# Nanobody recognition of a RelE/ParE family toxin

A protein surface that mixes nonpolar and charged side chains sets its partner two tasks at once: to cover the hydrocarbon, and to compensate any charged group that loses water in the process. The site studied here, a largely helical face of a type II toxin-antitoxin system RelE/ParE family toxin from Bacteroidota, posed that problem with leucines and a phenylalanine set among lysines, an arginine and a glutamate. All structures and binding effects described here were computed, and none was measured in an experiment.

Target sequence: MPVNVIYNKKFLKDLALLPSKQRIKVEKLVFQEIPAYEHLSEIKNLKKLQGYELYFRIRVGDYRIGLKIENQNLVFERILHRKDIYNLFP

Starting nanobody (VHH) sequence: QVQLAESGGGLVQPGGSLRLSCSASGGTFNPFAMGWYRQAPGKQRELVASIIGLSGPYTNYADSVKGRFTISRDNVEKRVYLEMNNLKPEDTAVYYCNALSLDGEYWGQGTQVTVSS

Predicted complex (target, then binder):
Amino acid sequence: MPVNVIYNKKFLKDLALLPSKQRIKVEKLVFQEIPAYEHLSEIKNLKKLQGYELYFRIRVGDYRIGLKIENQNLVFERILHRKDIYNLFP
Amino acid sequence: QVQLAESGGGLVQPGGSLRLSCSASGGTFNPFAMGWYRQAPGKQRELVASIIGLSGPYTNYADSVKGRFTISRDNVEKRVYLEMNNLKPEDTAVYYCNALSLDGEYWGQGTQVTVSS
């Protein structure tokens, strides 16, 4: 069953503010690679956030992609530096 | 202040085609995402298609329009287009251009598309 992806507006703003090297890497991952997957298990470096049932993060270098996963829907919500993710996400 | 304007709407028979255009005026405009939304009477506004990303044009489509609609951007003319093919009565709606930039979100006033025999 194909993965359904949703990009919220705050995520897109976070992405636009990344330095260009990290932005290019994240754009390829979230717009090209992940939507082509058939199963959530294909996502590398995906971890559940401690204390939350539906919230996860993906590690990309010094940055963390914060997402909510519910019923086959991946909602991309934030991109934060590793120092900030546990304070600001969810 | 930046303003978005849509054009290209109208009345078309089922199976027909239309090309919507969106242009920006009234200021400096550097969006990181642009797209088309539509709203039919009695329904919520829904995303139709978007073009996203500063490093490459990545596109996204609603399932109901995949294979029939194409979003594109003309960086020289600073326009975004929605080419709509094989139109169906269910595509009848007001279509809105939308843009996201660091300084805010912008919407056009809308253009009516009516698909009827």

Residues are numbered sequentially along each chain, not by an antibody scheme, and every mutation is in the binder. At the start, the binder's CDR1 rested F32 against target L12, K13 and A16. CDR2 reached target L12, A16, R23, E27 and F31, with hydrogen bonds to E27. CDR3 lay along target K9, K13 and L17, and its E105 formed a salt bridge with K9. Each mutant was made from the running best and compared with it.

## CDR1 and CDR3 along the target helix

The mutant P31A/F32I/E105D was predicted to bind better than the starting design. Binder position 31 had no lasting contact as either proline or alanine. I32 covered target L12, K13 and A16 as the phenylalanine had, and the shorter D105 preserved the salt bridge to K9. Elsewhere, binder N98 gained a hydrogen bond to K9, and Y58 and N60 reached target Q32 and Y7, while L54 and S55 lost backbone hydrogen bonds to E27. The binder may have settled slightly differently, but no single mutation could be credited. All three were carried forward in the new running best.

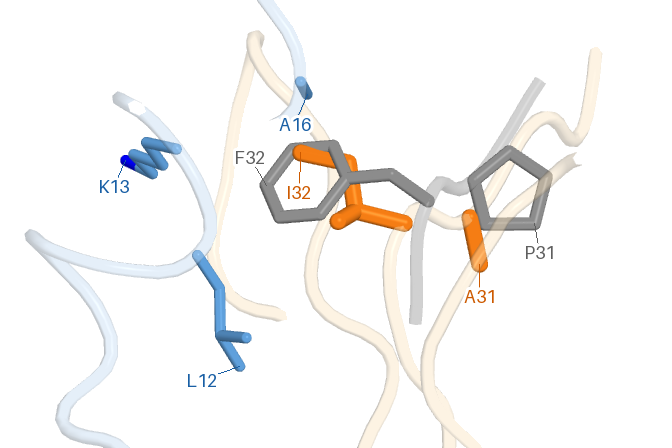
F32I and P31A near target L12, K13 and A16, with old side chains in gray, new ones in orange and target residues in blue. Only one of the repeated predictions is pictured each time, with dashes for its possible hydrogen bonds; a bond that most other predictions lack is treated as absent in the text.

With I32Y/A33F/L102F, predicted affinity fell. Y32 met the same target residues as isoleucine, F33 leaned on L12 where alanine had only grazed it, and F102 exchanged K13 for A16 while keeping L17. Binder Y58 picked up target K28, but the N98 hydrogen bond to K9 disappeared, as did the contacts of L54 with R23 and N60 with Y7. Three added rings along one helix may have nudged the binder out of position.

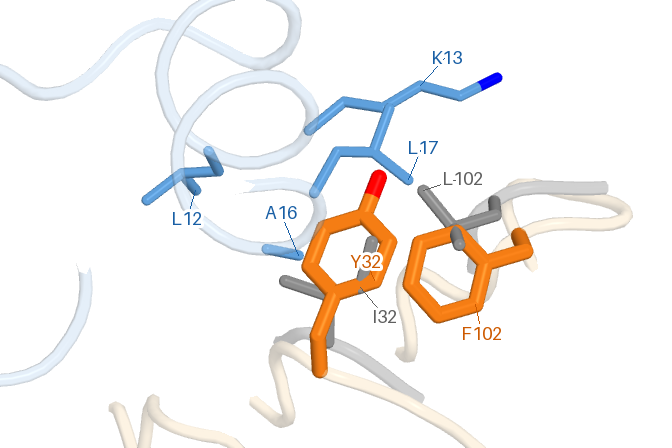
I32Y and L102F beside target L12, K13, A16 and L17.

## CDR3 around target K9

D105F was predicted to diminish binding sharply. The CDR3 aspartate had lain against target K9 and paired with its charge, whereas the mutant could not be placed reliably on the target. A phenyl ring can cover a lysine's hydrocarbon stem but cannot form a salt bridge, which was the likely cost.

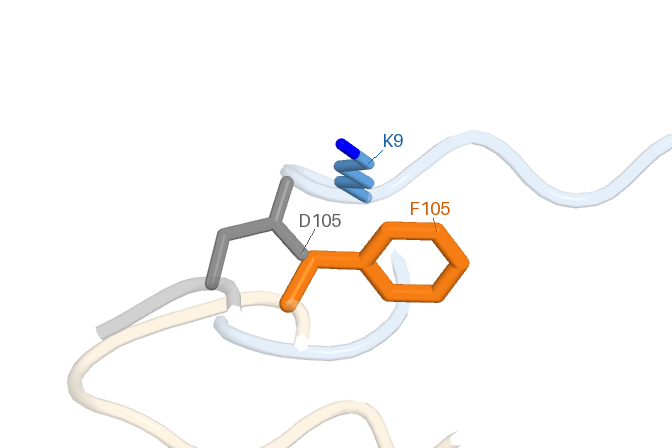
D105F next to target K9.

Computed binding went down with L100A. This CDR3 leucine had spanned target K9, L12 and K13, and alanine kept hold of none of them. CDR2 gained backbone hydrogen bonds to E27 and a contact with I24, but binder S55 lost its side-chain bond to E27, I32 left K13, and N60 left Y7. Leucine appeared to supply a nonpolar cover for L12 and the lysine stems that a methyl group could not.

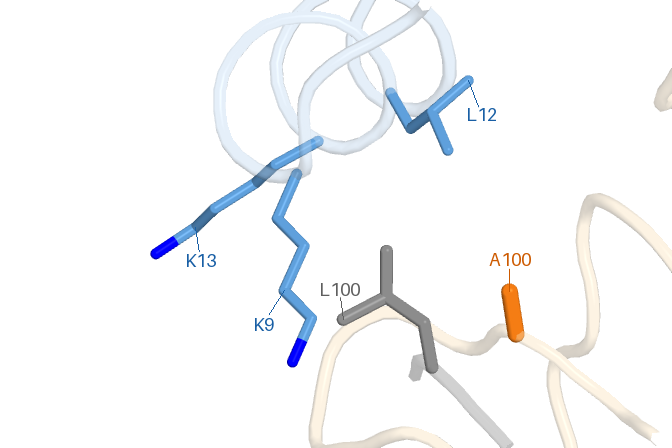
L100A with target K9, L12 and K13.

D105H made a far poorer predicted binder, for which no dependable complex emerged. Histidine is polar and can form hydrogen bonds, but it is mostly uncharged at neutral pH and cannot replace a carboxylate opposite target K9. Together with the phenylalanine result, this suggested that position 105 needed negative charge, although both rings also added bulk.

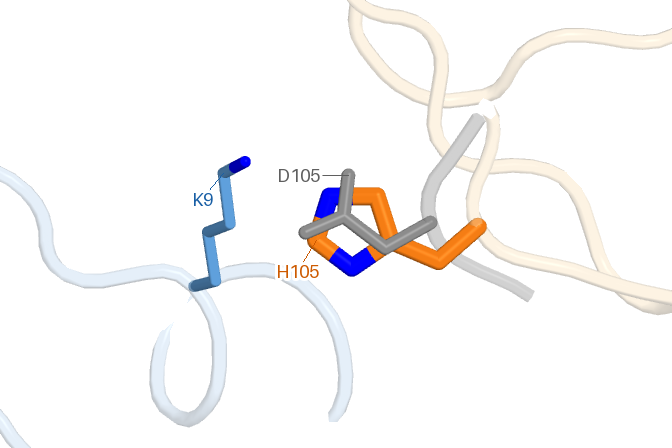
D105H near target K9, with the mutant laid onto the earlier design's pose.

## CDR2 near target E27 and F31

Predicted affinity dropped steeply for A33I/L54Y/Y58Q. In the running best, A33 had only brushed target L12, L54 had touched R23, and Y58 had lain across E27, F31 and Q32. The mutant's binding mode was too uncertain to read. It enlarged two side chains and removed an aromatic ring from a third position, and any of these changes could have been responsible.

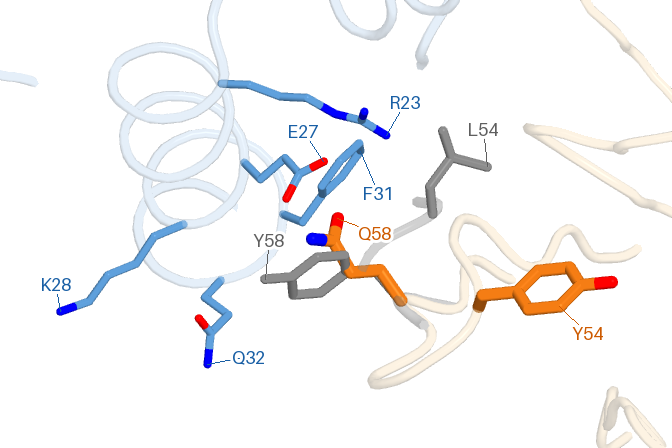
Y58Q and L54Y, laid onto the earlier design's pose, among target R23, E27, K28, F31 and Q32.

Y58K alone was predicted to bind much worse. A lysine in CDR2 might seem a natural partner for target E27, yet no convincing pose was found. Tyrosine had offered a broad, flat surface to target F31 and to E27 and Q32 beside it, and a flexible, charged chain was probably a poor substitute.

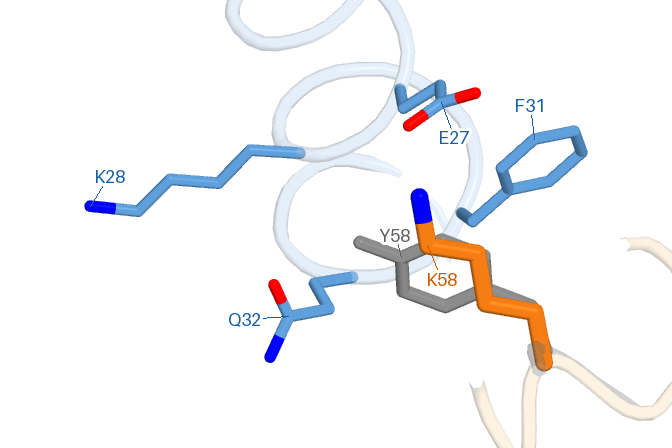
Y58K, laid onto the earlier design's pose, facing target E27, K28, F31 and Q32.

## The patch around target L12 and its margins

L100V lowered computed binding. Valine still touched target K9 but fell short of L12 and K13. As with alanine, CDR2 gained backbone hydrogen bonds to E27 and a contact with I24, while binder N60 left Y7; here the N98 hydrogen bond to K9 was lost too. Being nonpolar was evidently not enough at position 100, where the reach of leucine seemed to matter.

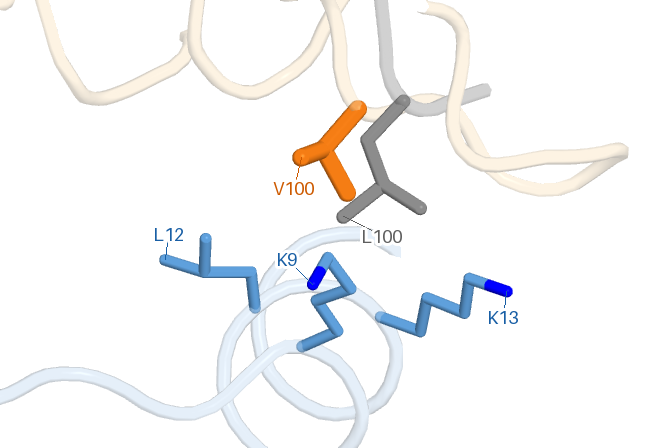
L100V opposite target K9, L12 and K13.

I32V/S55T/L100N was a much poorer predicted binder and had no well-defined pose. It shortened the CDR1 side chain over target L12, K13 and A16, added a branch to the serine that bonded to E27, and put a polar amide in place of the CDR3 leucine. Losing L100 was a plausible cause, given the earlier mutants there, but its share could not be separated.

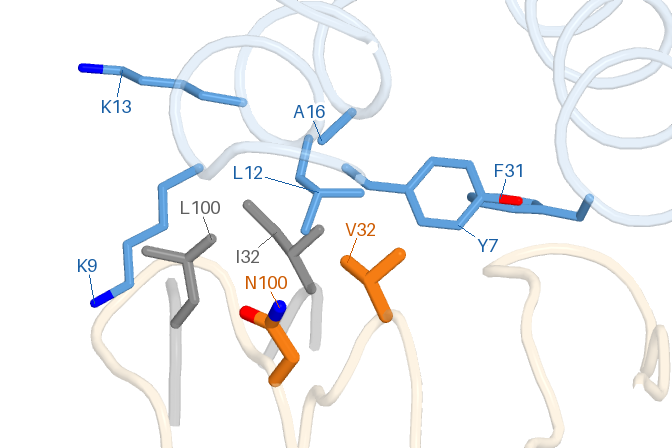
I32V and L100N with target Y7, K9, L12, K13, A16 and F31.

Computed binding went down heavily with I32W, and the model could not settle on a complex. Isoleucine had fitted against target L12, K13 and A16. Phenylalanine and tyrosine had also made those contacts, so the likely difficulty was the size of the fused indole rather than aromatic character itself.

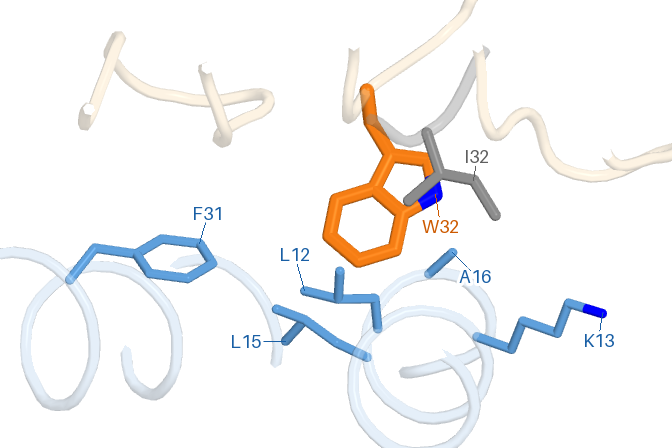
I32W amid target L12, K13, L15, A16 and F31.

The combination Y58K/L102Y/D105E was predicted to bind far worse, and its placement was unreliable. Glutamate at 105 had paired with target K9 in the starting design, so it was an unlikely culprit. Y58K had already been very damaging alone and could account for the result, leaving unknown the effect of a tyrosine in place of the leucine beside target K13 and L17.

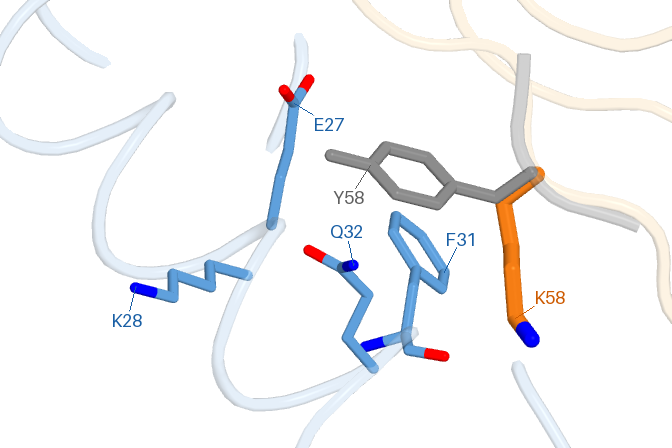
Y58K near target E27, K28, F31 and Q32, with this triple mutant laid onto the earlier design's pose.

For A33D/Y58R/L100W, predicted affinity fell a long way, and no trustworthy complex was obtained. The mutant put a charge next to target L12, replaced the ring over target F31 with another cation, and set a bulky indole where leucine had met K9, L12 and K13. Each was a chemically plausible liability, but their effects were not resolved.

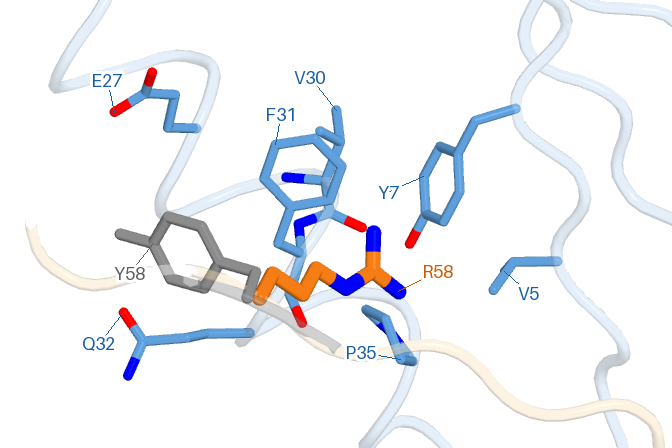
Y58R, laid onto the earlier design's pose, with target residues including Y7, E27, F31 and Q32.

## The CDR2 loop and the neighboring contacts

G53T was predicted to boost binding greatly. Neither glycine nor threonine at this CDR2 position made a persistent contact with the target. The adjacent L54, however, moved off target R23 and onto E27 and F31, and S55 regained a backbone hydrogen bond to E27. Threonine restricts a backbone much more than glycine does, so it may have favored a loop shape that presented its neighbors well. The mutant became the running best.

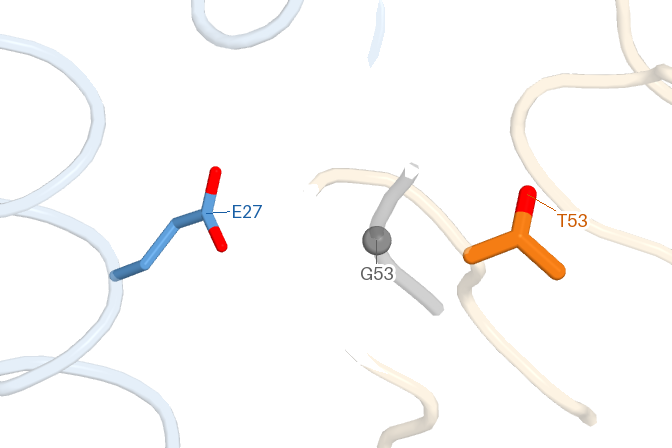
G53T in the vicinity of target E27.

N98Y/S101V/L102K was predicted to diminish binding severely. In CDR3, Y98 gave up the asparagine's hydrogen bond to target K9, and V101, like the serine, hardly reached K13. K102 only skimmed K13, A16 and L17, where leucine had sat firmly against K13 and L17. Binder L54 also lost target F31. The missing hydrogen bond and a new positive charge near K13 could both have contributed.

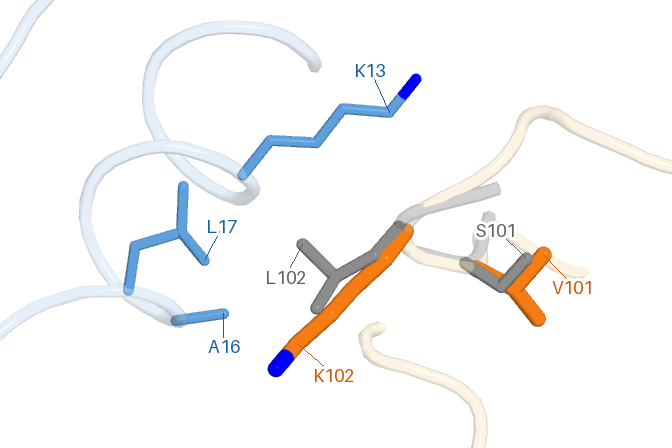
L102K and S101V alongside target K13, A16 and L17.

The reversion I32F left predicted affinity about the same. Phenylalanine covered target L12, K13 and A16 just as isoleucine did. Binder L54 returned from E27 and F31 to R23, S55 gained a hydrogen bond to R23, and framework D63 lost touch with target N4. In this background either hydrophobe appeared to serve, and the running best kept I32.

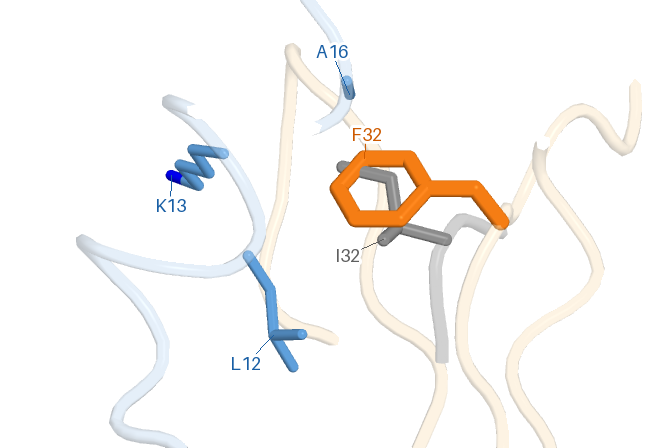
I32F against target L12, K13 and A16.

I52S/L54K/L102I was predicted to bind much worse and yielded no credible pose. Binder I52 had contacted target Y7, L12 and F31, and L54 had contacted L15, A16, E27 and F31. A small hydroxyl and a charged amine probably suited that mostly nonpolar surface badly, although the more conservative change beside K13 and L17 could not be cleared.

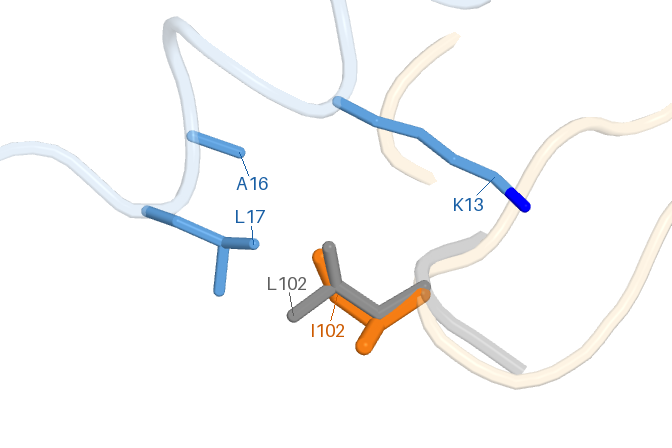
L102I close to target K13, A16 and L17.

With P57V, computed binding went up. This CDR2 position stayed clear of the target before and after, but binder G56 gained a backbone hydrogen bond to target E27 and S55 gained a hydrogen bond to R23. Removing the proline ring may have let the preceding residues turn toward those charges. V57 joined T53 in the running best.

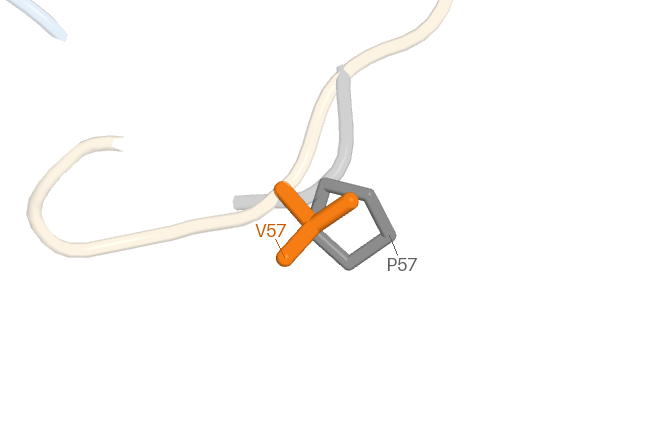
P57V, with no target residue close enough to be drawn.

A33F/L54K/D105W was a far poorer predicted binder whose position on the target remained uncertain. It added a ring near target L12, put a charge in place of the leucine that met L15, A16, E27 and F31, and removed the salt bridge partner of K9. That loss echoed D105F and D105H, though the other two mutations may have added to the damage.

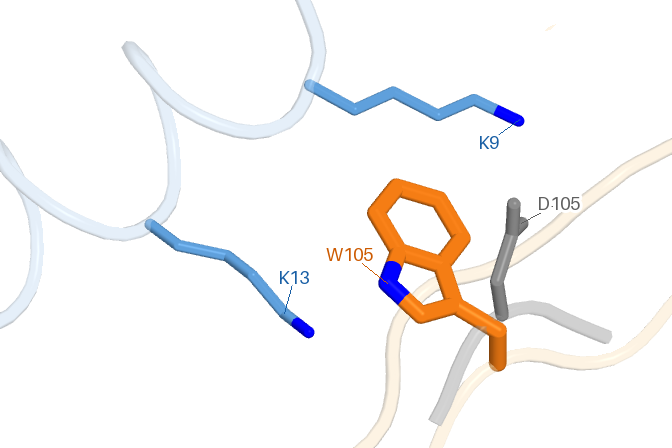
D105W near target K9 and K13, with the mutant laid onto the earlier design's pose.

## The interface as a whole

The best design overall carried P31A/F32I/G53T/P57V/E105D. It was predicted to bind far better than the starting nanobody, and its interface was modelled with confidence.

Final sequence: QVQLAESGGGLVQPGGSLRLSCSASGGTFNAIAMGWYRQAPGKQRELVASIITLSGVYTNYADSVKGRFTISRDNVEKRVYLEMNNLKPEDTAVYYCNALSLDGDYWGQGTQVTVSS

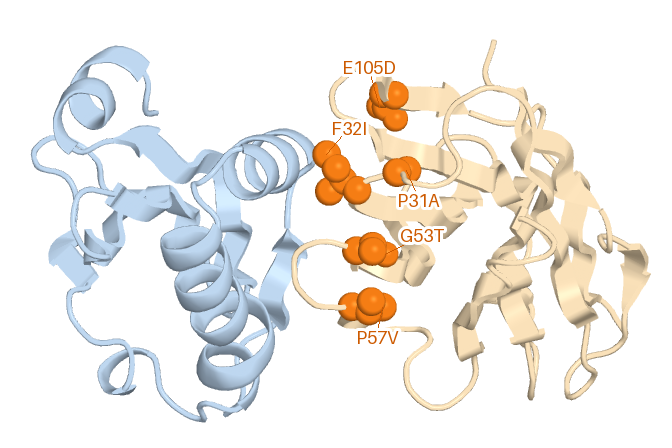
The whole final complex, with the target in pale blue, the binder in pale orange and side chains that differ from the start as orange spheres.

The predictions favored a carboxylate at binder position 105 opposite target K9, which was also met by a hydrogen bond from N98 and a contact from framework Y37. They favored leucine at 100, long enough to span K9, L12 and K13, isoleucine or phenylalanine at 32 beside K13 and A16, and tyrosine at 58 across target E27, F31 and Q32. Binder I52, L54 and L102 completed the nonpolar cover, though they were changed only in combinations and their individual needs were less certain.

In CDR2, the predictions favored threonine at 53 and valine at 57. Neither held the target directly, but they appeared to position L54 against target F31, and S55 and G56 for hydrogen bonds to E27, with S55 also reaching R23. The predictions argued against uncharged rings at 105, shorter side chains at 100, tryptophan at 32 and lysine at 58, and more tentatively against placing charges on the nonpolar patch around target L12 and F31.